# A nanobody against an archaeal TPP-binding domain

The target was an archaeal protein containing the N-terminal TPP-binding domain of thiamine pyrophosphate enzymes. Its site consisted mostly of loops and adjoining helices.

Target sequence: MNKLDLTDYDIIVGVPCSKFKNILDYSNCIIVTREDEGVALAVGAYLSGKKPLVFVQSSGFMNTLDILTSLCKPYGIKIPLLISLRTKPEHHEFCGMITEDLLKLLRLVEGKDYFLVRE

Starting nanobody: EVQLVESGGGLVQAGGSLRLSCAASGSLSDHVLVGWYRQAPGKQRVVVASINILGTAQYSNSVKGRFTISRDNAKNTVYLQMNSLKPEDTAVYYCWLETLLGIEYWGQGTQVTVSS

Backbone model:
């Protein structure tokens, strides 16, 4: 697994999760209300020549699938994702269990296209 | 199946310029991202620059402002203009592309040596 180095990114944007508390300094991040809004902002940054990173929890990753498959993939827009892999509480359980399979189906590579924070 | 052939490498004095070319052959129907990686002696291969199907370029911080990536769709060729070269730019430069499905193709590499 390649190590995440936050100094590689010009803009760090996303939706907070408790699993990020020892990884991110939110005062240096852009906080958004929806995860796909974070990806959309990151796409704008990418198109201006900046290097974005988007952070989301696994349940929030699900609402990014439309923009990832309809905008990012077809146009070669690479938006690295920092994903907290959550299976608790119980309403997160199913999405947490399938997140890695979905990332594989999307042909995304750990350490290149995304980084996982595991429970 | 895609073949990538790099050219334009060589020996150059610090502060000089080189232009790398990468000619692609075969069918390119699914290529959404093309670019350049480099590998310095004893180090891992790292991205230098990329350009997507929309013409948007991305650069590593070490080359931003000095290198310019471009593509010529009529010639099926990608270019890397390298200005203000430094000894630390010495590496084998690889042309690279990625398809919609994430399949990667690599060239054979071309040596760039920057002497002080």

The site included the target's Y46 to K51 stretch, its K73 to K78 loop, and R107 and K112. Numbering is sequential along each chain, with no antibody scheme. All structures and binding outcomes here were predicted, and none was measured. Each mutant was made from and compared with the reference, the best design up to that point.

## CDR1 and CDR2 against the target's tyrosines

The first mutation was Y to F at position 59, whose backbone hydrogen-bonded to the target's K51. Predicted binding was essentially unchanged. The bond survived, suggesting that the hydroxyl contributed little.

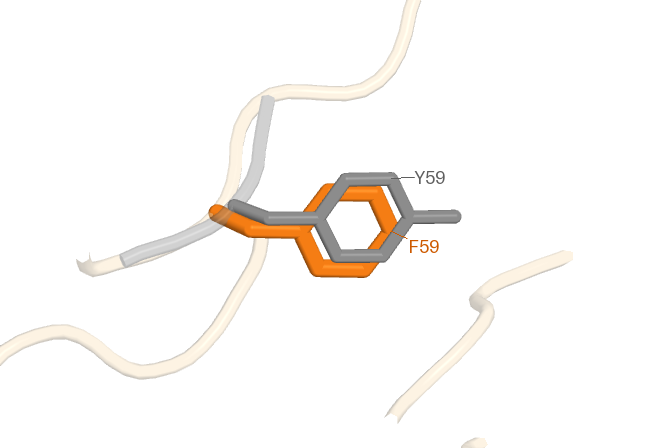
Y to F at position 59, with the old side chain gray and the new one orange; target residues, blue in close-ups, are too distant to appear. These views use one predicted model apiece and draw its polar contacts as dashes; the discussion ignores those that don't recur across predictions.

The next mutant combined L to I at position 33, N to I at 52 and T to V at 56. On the target, L33 had touched K78, T56 had touched Y46 and L47, and N52 had rested on G76 while bonding to Y75's backbone. It came out level in the prediction. I33 and V56 kept their partners, while I52 lost the bond but added packing on Y46, perhaps an even trade.

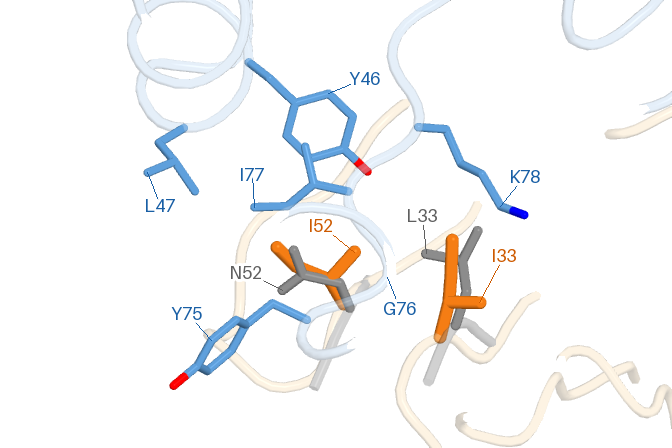
N to I at 52 and L to I at 33, with target Y46, Y75, G76 and K78.

N to S at position 52 came with Y to L at 59 and L to V at 101. These altered the nanobody's links to the target's Y75, G76 and K51, and a glancing contact with R107. By the model, binding became far less likely. No reliable pose emerged, leaving the cause unresolved.

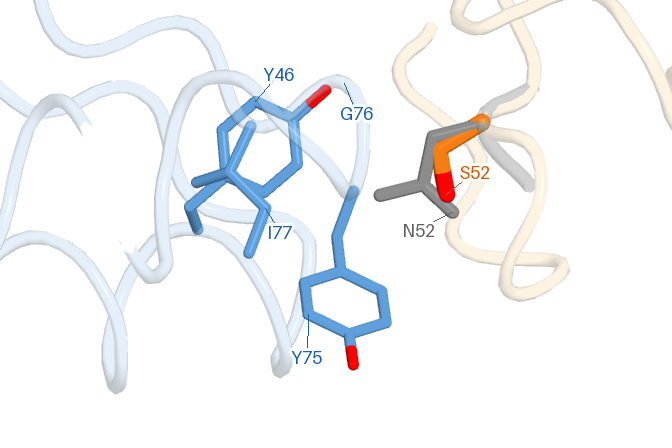
N to S at 52, laid onto the reference pose beside target Y46, Y75 and G76.

Another mutant carried V to I at position 32, N to L at 52 and L to I at 54, all facing the target's P74 to G76 segment. It fell far behind in the prediction and could not be placed with confidence. Reshaping three side chains around one short segment may have spoiled the fit.

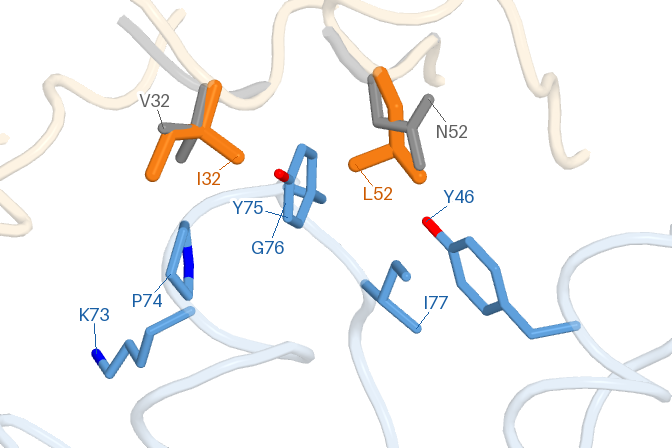
N to L at 52 and V to I at 32, overlaid on the reference pose near target P74, Y75 and G76.

## CDR3 and the flanks of the site

T to M at position 99 changed a CDR3 residue with no persistent target contact. The mutation was predicted to strengthen binding, and this mutant became the reference. M99 made no steady contact either, so any benefit was presumably indirect, perhaps through the loop's shape.

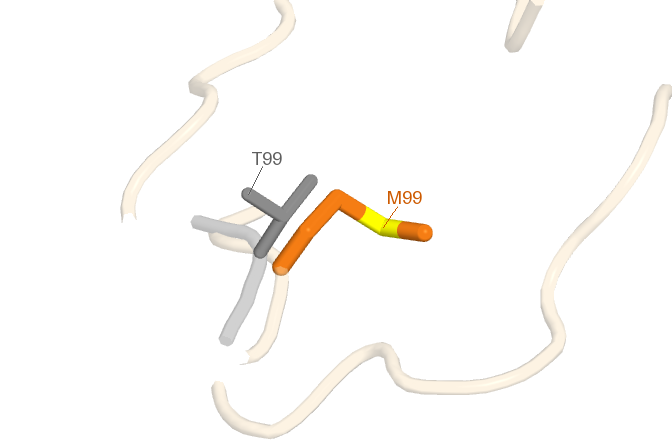
T to M at 99, with no target residue near enough to draw.

L to G at position 54, Q to D at 58 and L to K at 101 followed. L54 had lain against the target's Y75, Q58 had touched Y46 and bonded to the backbones of Y46 and K50, and L101's backbone had bonded to R107. The modelled interface deteriorated sharply, leaving no dependable pose. Stripping Y75 of its leucine partner was one plausible cause among the three.

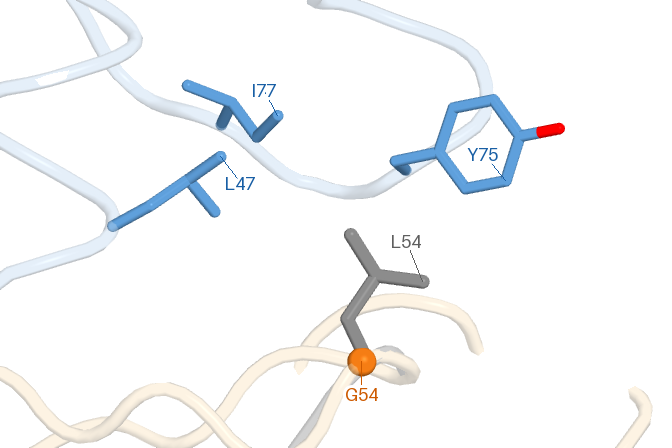
L to G at 54, set on the reference pose with target L47, Y75 and I77.

Y to F at position 59, opposite the target's K51, returned with L to I at 100, which had packed against K73. The prediction hardly moved. F59 kept the backbone bond and I100 shifted to the target's P74, apparently an equivalent contact.

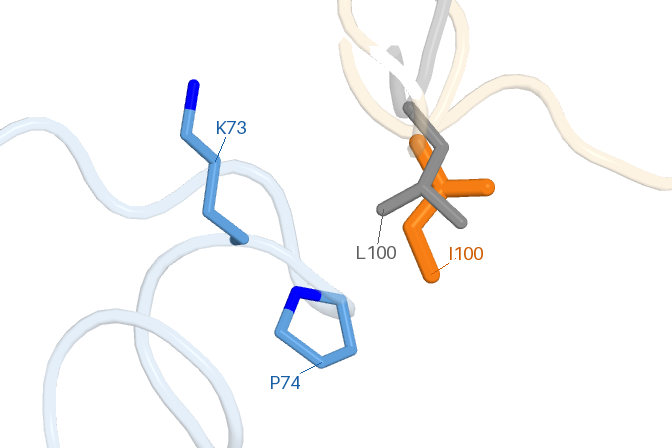
L to I at 100, beside target K73 and P74.

L to H at position 33 replaced the leucine lying against the target's K78. This mutant was much less likely to bind, by the model, and had no trustworthy pose. Since isoleucine had been tolerated, the position seemed to need an aliphatic group against the lysine's hydrocarbon stem rather than a polar ring.

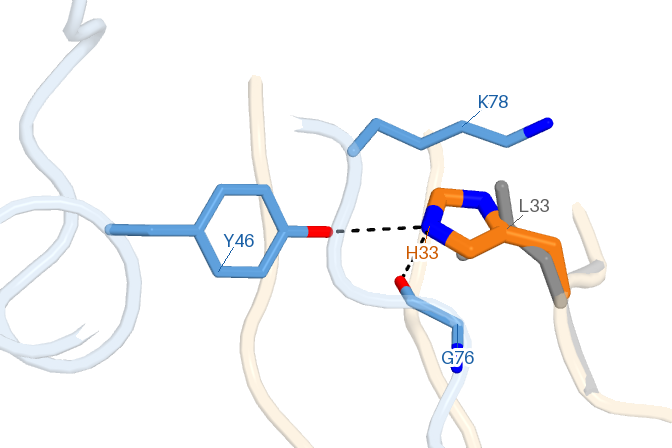
L to H at 33, with target Y46, G76 and K78.

Q to W at position 58 exchanged the glutamine bonded to the target's Y46 and K50 backbones. Modelled binding stayed about the same. W58 gave up both bonds and packed on K51, so nonpolar contact could apparently substitute for them.

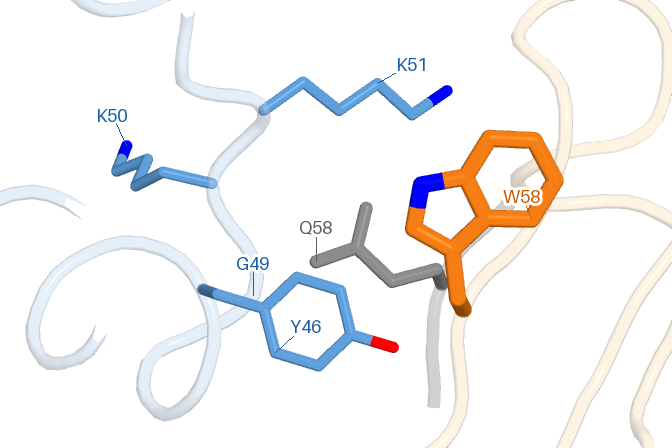
Q to W at 58, with target Y46, G49, K50 and K51.

E to D at position 98 was paired with L to P at 100. E98 had formed a salt bridge with the target's K78, and L100 had leaned on K73. The pair was predicted to weaken binding. D98 retained the bridge but P100 only grazed K73, making lost packing or a constrained loop the likelier explanation.

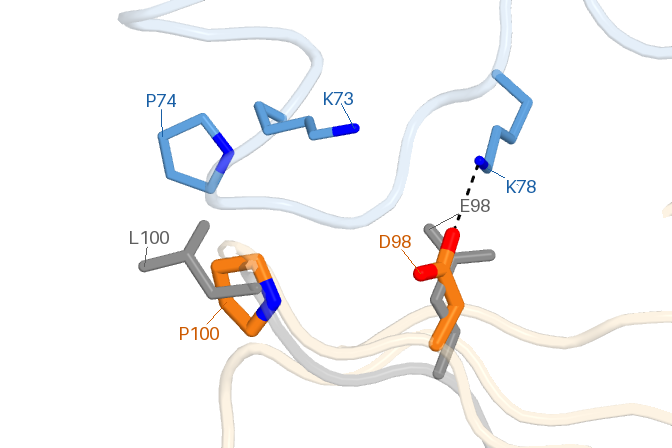
E to D at 98 and L to P at 100, near target K73, P74 and K78.

## The two ends of the interface and the loop between

Q to I at position 58, facing the target's Y46 and K50, came with G to S at 102, which had no lasting contact. The mutant came out ahead in the prediction and became the reference. I58 packed against the target's Y46, G49 and K51, while S102 hydrogen-bonded to K73 and touched R107. Either set of contacts could have supplied the gain.

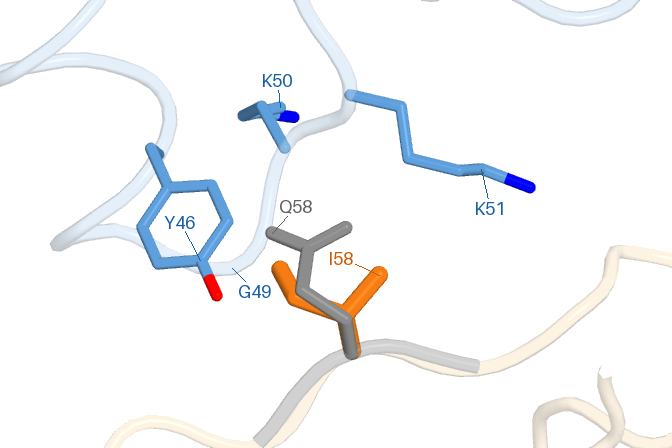
Q to I at 58, among target Y46, G49, K50 and K51.

N to V at position 52 and S to D at 102 altered hydrogen-bonding partners of the target's Y75 and K73, respectively. Predicted binding weakened greatly, and no pose was convincing. The cause was unclear, although an added acid near basic residues evidently guaranteed nothing.

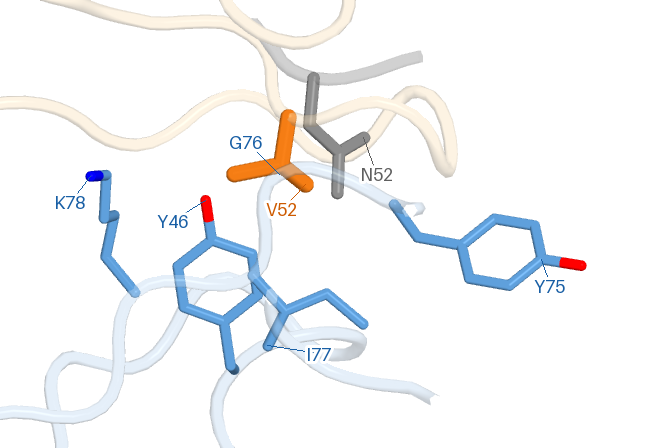
N to V at 52, superposed on the reference pose with target Y46, Y75 and G76.

V to Y at position 32, I to V at 53 and Y to R at 59 came next. The old residues had met the target at P74 and G76, at Y75, and at K51, respectively. The modelled interface deteriorated badly. V53 and R59 kept their contacts and S102 gained a bond to the target's R107 backbone, but Y32 had no steady partner. The ring may have been too bulky, or the arginine unwelcome near K51.

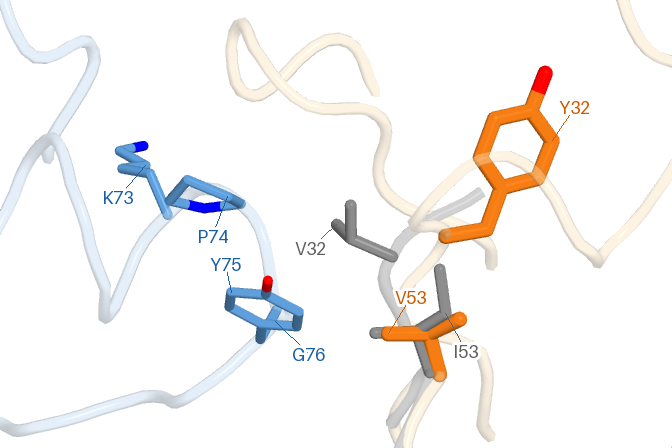
V to Y at 32 and I to V at 53, along target K73 to G76.

I to V at position 58 joined L to H at 101 and S to L at 102. I58 had spanned the target's Y46, G49 and K51, L101 had bonded to R107, and S102 had engaged K73 and R107. The mutant finished well behind in the prediction. V58 reached only Y46, H101 lost steady contact, and L102 lost the K73 bond. These losses seemingly outweighed L102's packing on K73 and R107, its backbone bond to R107, and a new bond from nanobody Y37 to target K112.

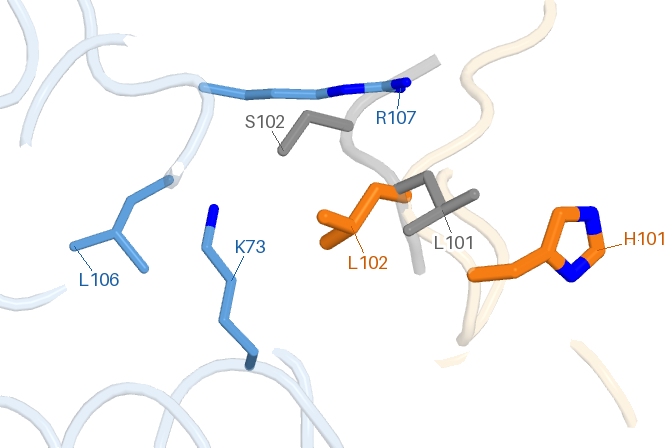
S to L at 102 and L to H at 101, with target K73, L106 and R107.

L to W at position 54 enlarged a side chain resting on the target's Y75. By the model, binding was far less likely, with no credible pose. Glycine and isoleucine here had also accompanied lost poses, suggesting a need for leucine's shape, though only tryptophan was tested alone.

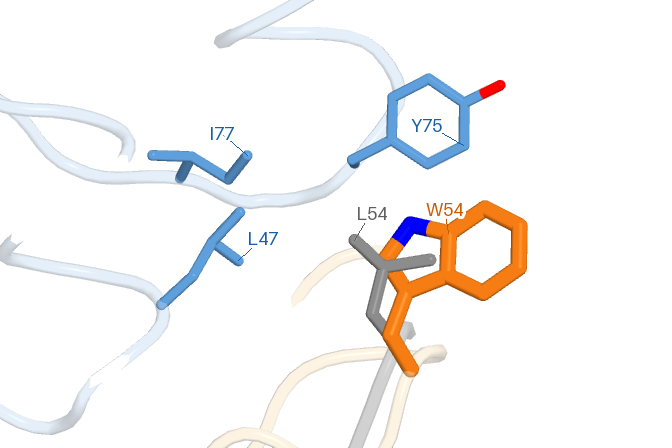
L to W at 54, placed on the reference pose by target L47, Y75 and I77.

V to I at position 32, I to V at 53 and L to D at 101 changed residues touching the target's P74 and G76, Y75, and R107, respectively. The modelled interface improved, making this the reference. All those contacts persisted, and I32 also reached K73. Nanobody N52 gained a bond to G76's backbone, E98 bridged to K73, and L100 packed against K73. The target loop appeared more closely held, but no single mutation could be credited.

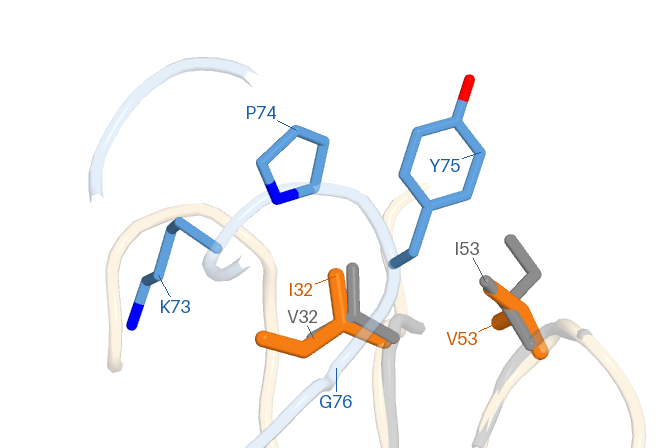
V to I at 32 and I to V at 53, against target K73, P74, Y75 and G76.

## CDR3 beside the target's K73 and R107

L to D at position 100 accompanied S to Y at 102. L100 had covered the target's K73 and P74, while S102 had bonded to K73 and touched R107. The pair was predicted to weaken binding severely. D100 lost steady contact, and Y102 packed on K73 and P74 with a backbone bond to R107. Nanobody I32 traded K73 and G76 for Y75, and N52 lost its G76 bond, suggesting that the grip on the loop had shifted.

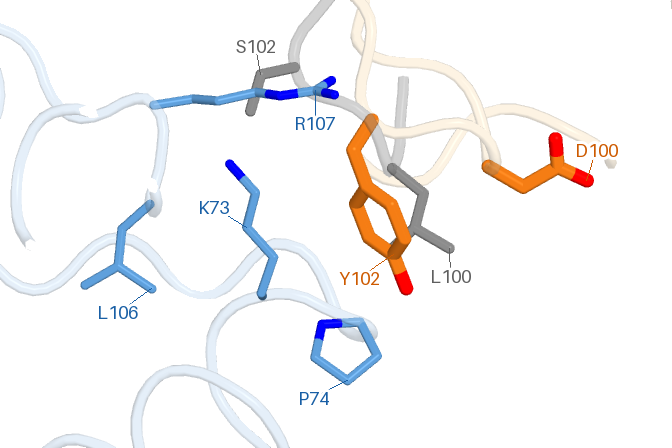
S to Y at 102 and L to D at 100, with target K73, P74 and R107.

D to N at position 101 removed the charge from a residue whose backbone bonded to the target's R107. Predicted binding held steady. So did the bond, implying that the charge mattered little.

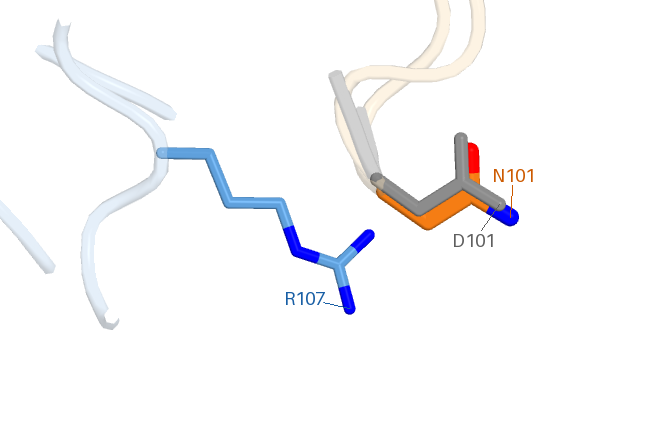
D to N at 101, beside target R107.

## The whole interface

The best design carried I32, V53, I58, M99, D101 and S102. It came out far ahead of the start in the prediction, with a confidently modelled interface.

Final nanobody: EVQLVESGGGLVQAGGSLRLSCAASGSLSDHILVGWYRQAPGKQRVVVASINVLGTAIYSNSVKGRFTISRDNAKNTVYLQMNSLKPEDTAVYYCWLEMLDSIEYWGQGTQVTVSS

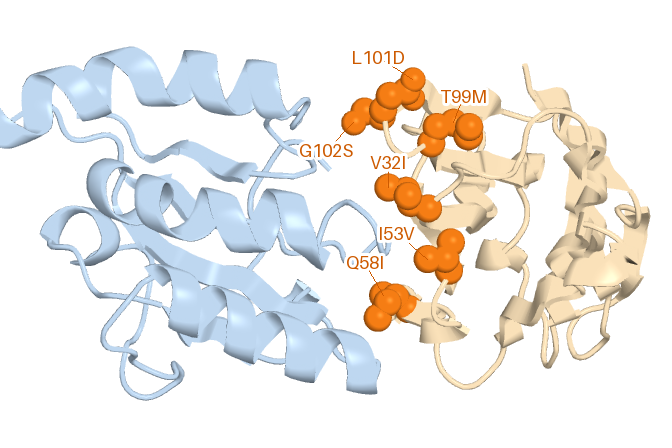
The final complex, target pale blue and nanobody pale orange, with side chains changed from the start as orange spheres.

The predictions favored medium-sized aliphatic side chains around the target's K73 to K78 loop, supplied by nanobody I32, L33, V53, L54 and L100, with N52 bonding to the loop's backbone. Nanobody T56 and I58 covered the target's Y46 to K51 stretch. E98 and E104 paired with the target's K73, K78 and K112, and a small hydrogen-bonding residue suited position 102. Positions 59 and 101 bonded through their backbones and accepted conservative swaps.

The clearest things to avoid, by the model, were histidine at nanobody position 33 and tryptophan at 54. Tyrosine at 32, proline or aspartate at 100, and larger residues at 102 also fared poorly, though only in combinations. Despite the site's positive charge, the predictions favored keeping its nonpolar packing over replacing it with acids.